Nanobody design against ribonuclease VapC

The target is ribonuclease VapC from candidate division NC10.

Target sequence: MVIADTSLWIEYFKGGNEPARAALRTLIRTEQVVLVGVVLAELLQGCRSSEDADTILSNLSGLSYLETSFSTWKRAGEFSASLRRKGVTLPLSDLIIGALAIEHGYRVYTLDTHFKHIPGLKLYTPPYSPRAHKPISQA

Starting nanobody, numbered sequentially: QVQLAESGGGLVQPGGSLRLSCSASGGSGGFFEMGWYRQAPGKQRELVASINLAYGESTNYADSVKGRFTISRDNVEKRVYLEMNNLKPEDTAVYYCNAELLVDDYWGQGTQVTVSS

Backbone model:
Amino acid sequence: MVIADTSLWIEYFKGGNEPARAALRTLIRTEQVVLVGVVLAELLQGCRSSEDADTILSNLSGLSYLETSFSTWKRAGEFSASLRRKGVTLPLSDLIIGALAIEHGYRVYTLDTHFKHIPGLKLYTPPYSPRAHKPISQA
Amino acid sequence: QVQLAESGGGLVQPGGSLRLSCSASGGSGGFFEMGWYRQAPGKQRELVASINLAYGESTNYADSVKGRFTISRDNVEKRVYLEMNNLKPEDTAVYYCNAELLVDDYWGQGTQVTVSS
């Protein structure tokens, strides 16, 4: 299972960075993606209209969803404090995503290099696919 | 069940123009992307133009059509259009409408565009 971060989801919905979108599309359609609360909140926060929000919500409604527990919030706070002592400051949203992935043995799919600072976090590396094409729907 | 229907194809001389139209029926809204793909004989299907409908509106074009083709949409009628100007013999292909949801996508049956003197 893979947790995609908010910026990757925004690229997916906006049509940017097609290689990254193609990899995420494959993960979604093979049921390998899980949605987390902080990502959902940030996606909706970025909407400029109720129509955008409805489009985002209707598309996300079929995904597996992973709740954030008290222990996850505690771990994210501990990560923040530990990294700050080493001179590294990350957004709390990234630390929650990282904490969830570590606790469940999941990978994070992201274009953001900040995730490399989270100890024990595994990143998803998409396979190379220069000629990916959408399949033809039913005849 | 969602169905996509293309119209507006045909035969045109080089330098001419066509406007393709695609309509969606039989489904709910929620497509975050609609677009046009084409397939010429002996070639793979390729993206021509796409329009993304979330976080504002954005468009993407194949390099071969930039400046000549324009994709647009009608939110009320759930239609997408492709204005094709300065058509070239290389644009000859079957053009397919595509609409994307997160978990699946839909294709029309295609409309033939032929550019020949």

All structures and changes in binding described here are predictions, not measurements.

1. The first step applies A54T/Y55W/N98F/L102E to the starting design, the initial reference. Binder A54 grazes the target, Y55 lies among target I10, F13, L43 and I56, N98 hydrogen-bonds to target K134, and L102 sits against target W9, Y12, F13 and L63. The variant is predicted to underperform the reference by far. No reliable pose emerges; placing a charge in the hydrophobic site around L102 is one plausible cause.

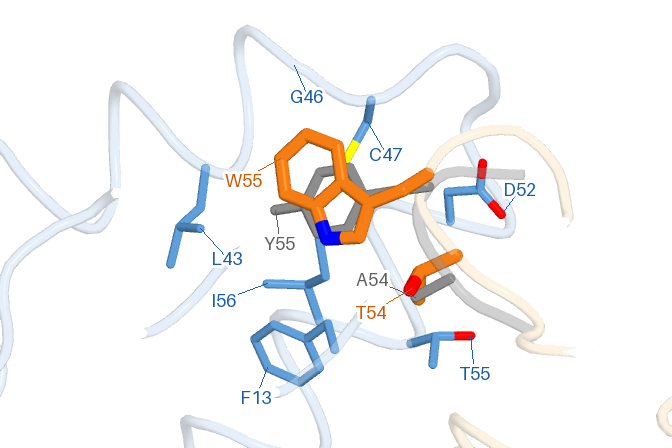
Y55W/A54T near target F13, L43 and I56, with old side chains gray, new ones orange and target residues blue. Here and below, any dashes link polar atoms that lie close in one sampled model; the discussion ignores those that don't recur across predictions.

2. In S28N/D105E, binder S28 has no lasting contact, while D105 forms a salt bridge with target R29. Predicted recognition of the target is about the same, and the reference stays. E105 keeps the bridge and reaches target P135 and Q138, but binder D104 loses its backbone bond to R29, perhaps an even trade.

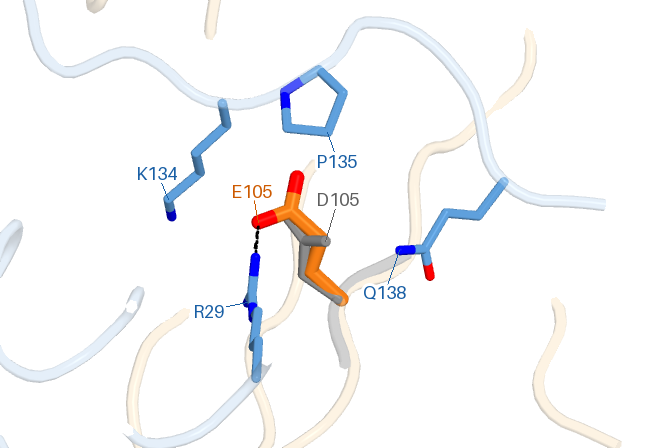
D105E near target R29, P135 and Q138.

3. E33W/G56N replaces a glutamate bridging target R21 and K134, and a glycine that brushes target D52. Predicted affinity falls sharply. The complex cannot be modelled confidently, but a bulky, neutral ring probably suits those two basic residues poorly.

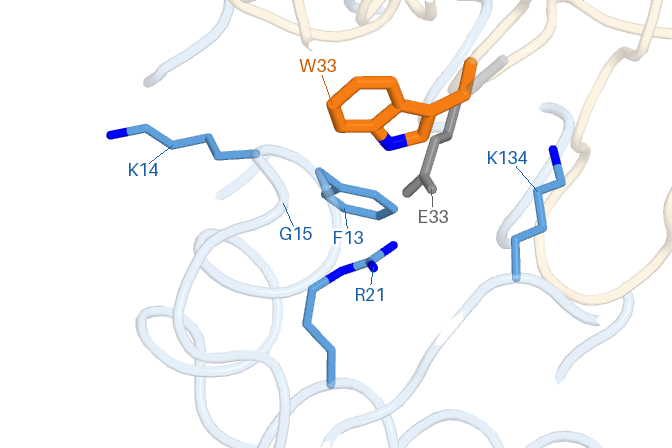
E33W near target R21 and K134.

4. Next is L53M/A54L/E100Y/L101Y. Binder L53 and A54 skim the target, E100 bonds to target Y12, R25, R29 and K134, and the L101 backbone bonds to R29. The complex is expected to form less readily. L54 gains packing and Y101 bonds to target S58, but Y100 cannot make salt bridges and binder Y55 loses contacts, which may outweigh the gains.

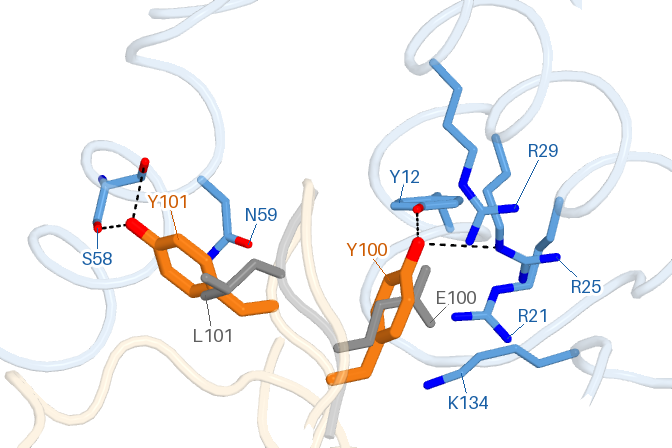
E100Y/L101Y near target R25, R29, S58 and K134.

5. Y55F/G56S removes the hydroxyl that bonds to the backbone of target L43 and replaces the glycine near target D52. The binder is predicted to bind worse than the reference. F55 retains only target F13 and I56, while S56 grazes target R48. The hydroxyl may be what seats the ring in its pocket.

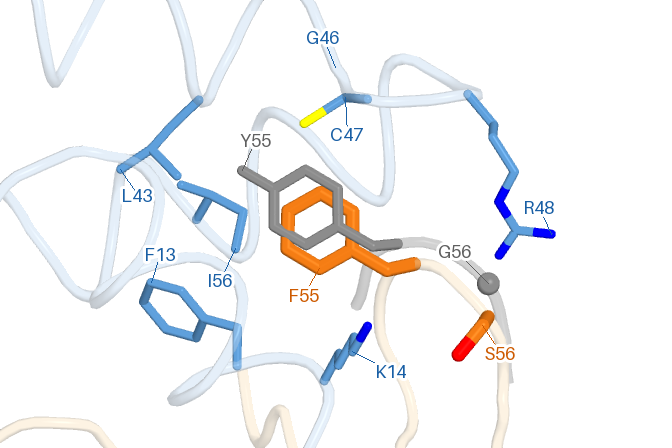
Y55F/G56S near target F13, L43, R48 and I56.

6. G30H/D105E alters a glycine whose backbone bonds to target N59 and the aspartate paired with target R29. The variant roughly matches the reference in computed binding and is not kept. Both interactions survive, and H30 adds contact with target D54 and S58. Lost contacts from binder D104 to R29 and from binder W107 to target I136 may offset this.

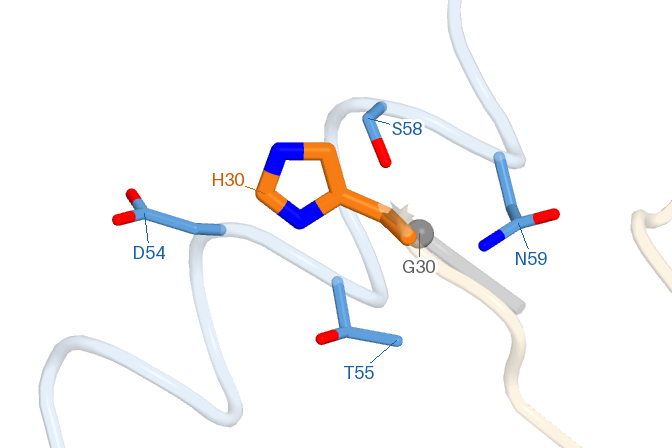
G30H near target D54, S58 and N59.

7. In G30H/S58N/L102V/V103L, binder G30 bonds to target N59, binder S58 bonds to the backbone of target K14, L102 fills the hydrophobic site, and V103 brushes target R29. Predicted recognition is better, and this becomes the reference. H30 rests against target D54 and S58, N58 only grazes K14, V102 keeps target W9, F13, I28 and N59, and L103 meets target G62. The neighboring CDR3 changes may fit well together, though no change is isolated.

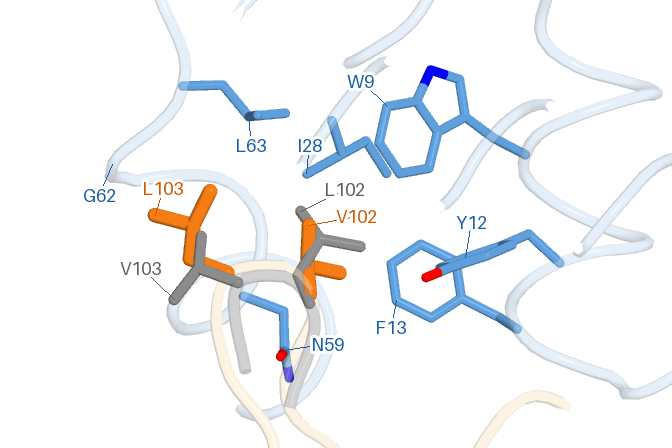
L102V/V103L near target W9, F13, I28 and G62.

8. E33D/Y55W shortens the acid bridging target R21 and K134 and enlarges the ring bonded to target L43. Modelled affinity falls. D33 reaches only R21, W55 packs broadly without the L43 bond, and binder N52 loses its bond to target F13. Either shorter reach or the missing hydroxyl could be responsible.

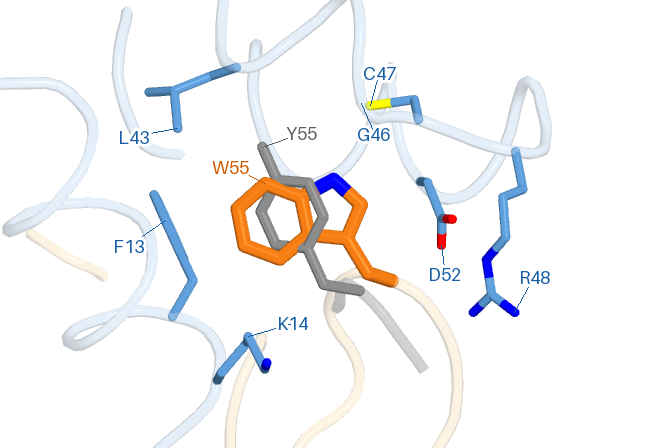
Y55W near target F13, L43 and D52.

9. N52A/G56D replaces an asparagine bonded to the backbone of target F13 and a glycine with no stable contact. The complex is expected to form about as readily, so the reference stands. A52 still touches target K14, D56 skims target K14 and R48, and binder Y55 loses packing against target L43. The asparagine's bond appears dispensable here.

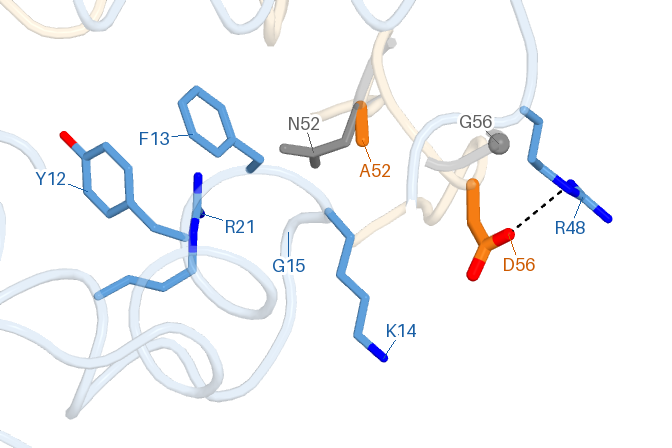
N52A/G56D near target F13, K14 and R48.

10. In F31I/Y55W, binder F31 lightly touches target T55, and Y55 holds its bond to target L43. Predicted binding is worse than for the reference. I31 remains peripheral, while W55 loses that bond and its contact with target I56, again suggesting that the pocket prefers tyrosine.

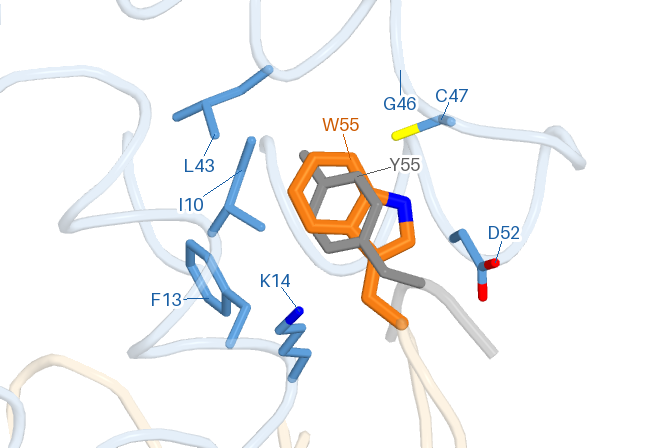
Y55W near target I10, F13, L43 and C47.

11. A54L/D105E enlarges an alanine that hardly reaches target F13, D52, T55 and I56, and lengthens the acid paired with target R29. The variant outperforms the reference in predicted binding and replaces it. L54 now lies against those residues and E105 keeps the bridge, although binder E100 loses R29 and Y55 loses target C47. Leucine plausibly fills a gap, since the D105E variants in steps 2 and 6 are neutral, but neither change is tested alone.

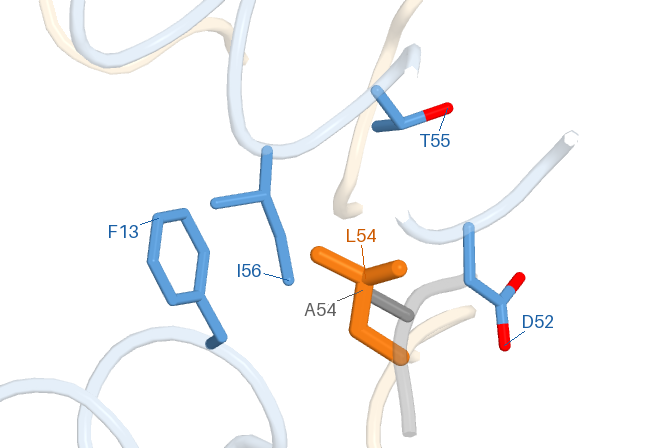
A54L near target F13, D52, T55 and I56.

12. In S28I/L54F/E100I/L101Y, binder S28 and L101 make glancing contacts, L54 lies against target F13, and E100 bonds to target Y12, R25 and K134. Predicted recognition is far poorer. The binder shifts, I100 has no lasting contact, and F54 loses F13. Both the missing charge and the larger ring may contribute.

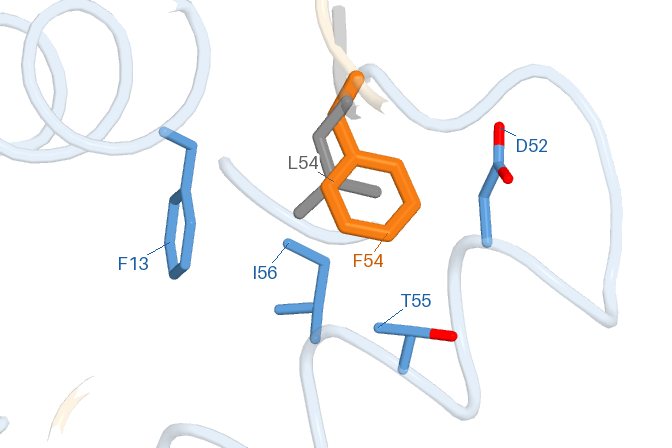
L54F near target F13, D52, T55 and I56.

13. N52R/L103A changes the asparagine bonded to target F13 and the leucine resting on target G62. Computed affinity drops steeply. R52 bonds to the backbone of target K14 but lies near target R21, and A103 no longer reaches G62. Charge repulsion and lost packing are both plausible costs.

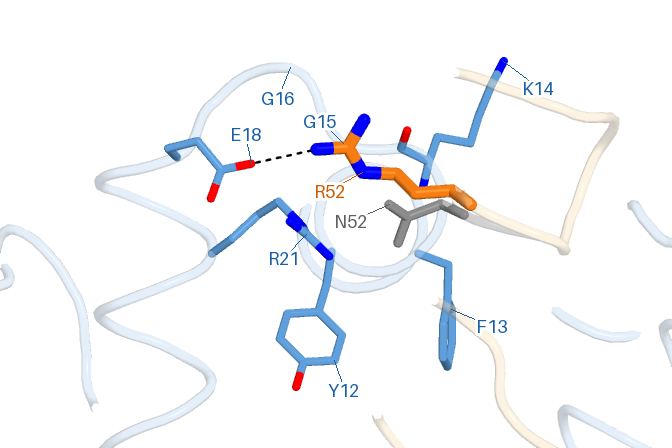
N52R near target F13, K14, G15 and R21.

14. In N58T/V102I, binder N58 bonds to the backbone of target K14, and V102 contacts target W9, F13, I28 and N59. The complex is expected to form less readily. Yet T58 keeps the bond and I102 adds target Y12, L60 and L63, so the contacts do not explain the result.

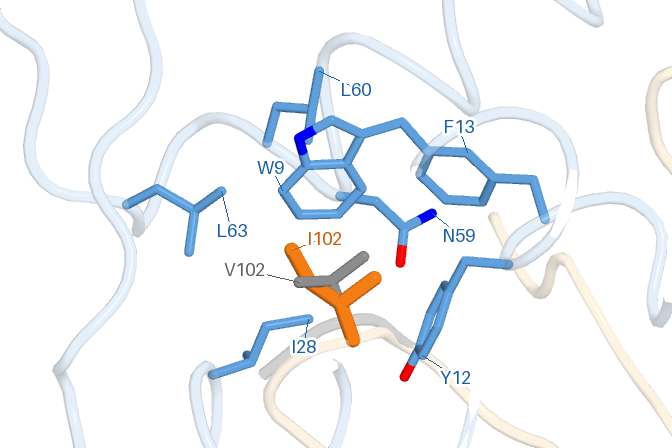
V102I near target W9, Y12, F13, L60 and L63.

15. H30R/L54F replaces the histidine lying on target D54, T55 and S58, and the leucine beside target F13 and I56. The binder is predicted to bind far worse than the reference. R30 gives up S58 but forms a salt bridge with D54, and F54 keeps leucine's partners. The contacts offer little explanation, though a rigid ring may fit poorly here.

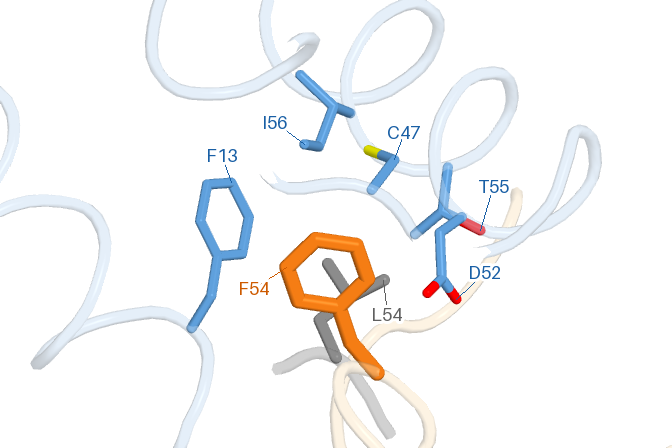
L54F near target F13, C47, T55 and I56.

16. Y55R/E105D changes the pocket tyrosine bonded to target L43 and the glutamate paired with target R29. The variant greatly underperforms the reference in modelled binding. R55 merely grazes target D52, and D105 exchanges R29 for bonds to target S137. Aspartate serves in earlier references, so the vacated pocket seems the likelier cause.

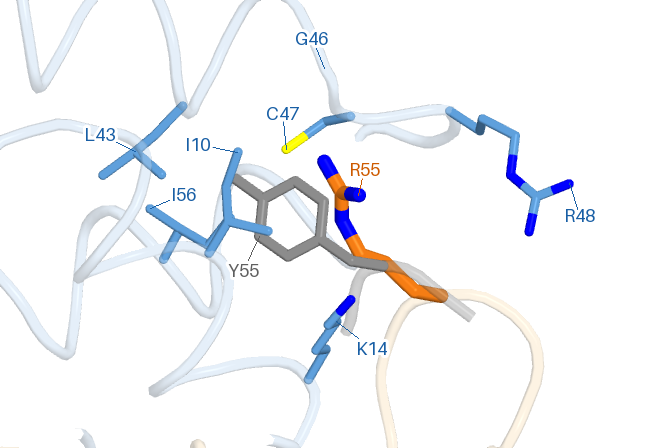
Y55R near target I10, L43, G46 and I56.

17. E33S/N52A/Y55N/E105G removes the acids paired with target R21, K134 and R29, along with the side chains bonded to target F13 and L43. Predicted recognition is poorer. The pose moves: S33 loses contact, A52 touches target K14, and N55 and G105 bond only through their backbones. New contacts, including a bridge from binder E100 to R21, may soften the loss.

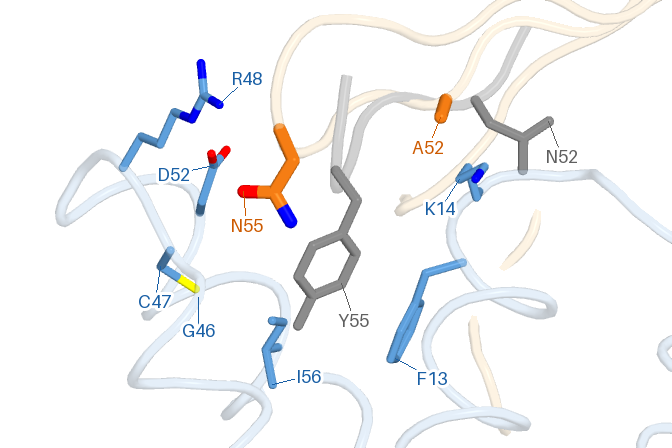
Y55N/N52A near target F13, K14, D52 and I56.

The best design overall comes from step 11 and carries G30H/A54L/S58N/L102V/V103L/D105E. It is predicted to bind better than the starting nanobody, with moderate confidence in its interface.

Final sequence: QVQLAESGGGLVQPGGSLRLSCSASGGSGHFFEMGWYRQAPGKQRELVASINLLYGENTNYADSVKGRFTISRDNVEKRVYLEMNNLKPEDTAVYYCNAELVLDEYWGQGTQVTVSS

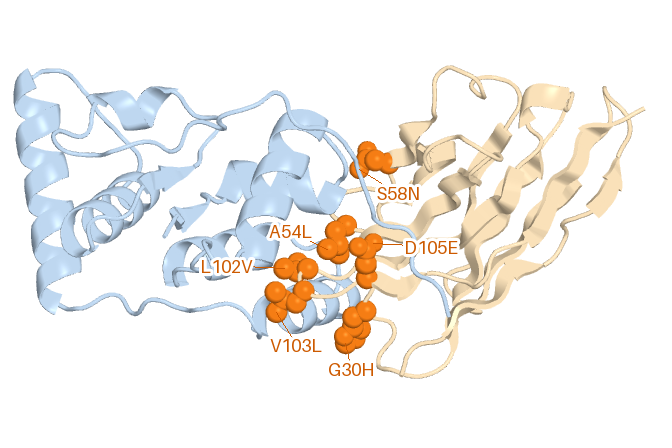
The final complex, with the target pale blue, the binder pale orange and side chains that differ from the start as orange spheres.

The predictions favor a binder with two hydrophobic anchors. In CDR2, Y55 fills the pocket formed by target I10, F13, L43, G46 and I56 and bonds to the L43 backbone, with L54 packed alongside. In CDR3, V102 covers target W9, F13 and I28, with L103 against target G62. They also favor acids at binder positions 33, 100 and 105, facing target R21, R25, R29 and K134. Around these, binder H30 and F32 add packing, and N58 and N98 add hydrogen bonds.

Because every step combines changes, the cautions are inferences. Predicted binding suffers in variants that replace binder Y55, E33 or E100, put phenylalanine at 54, put glutamate or isoleucine at 102, or pair arginine at 52 with alanine at 103. Extra contacts alone do not ensure a gain: the predictions favor aliphatic side chains of fitting size, with the tyrosine and the acids preserved.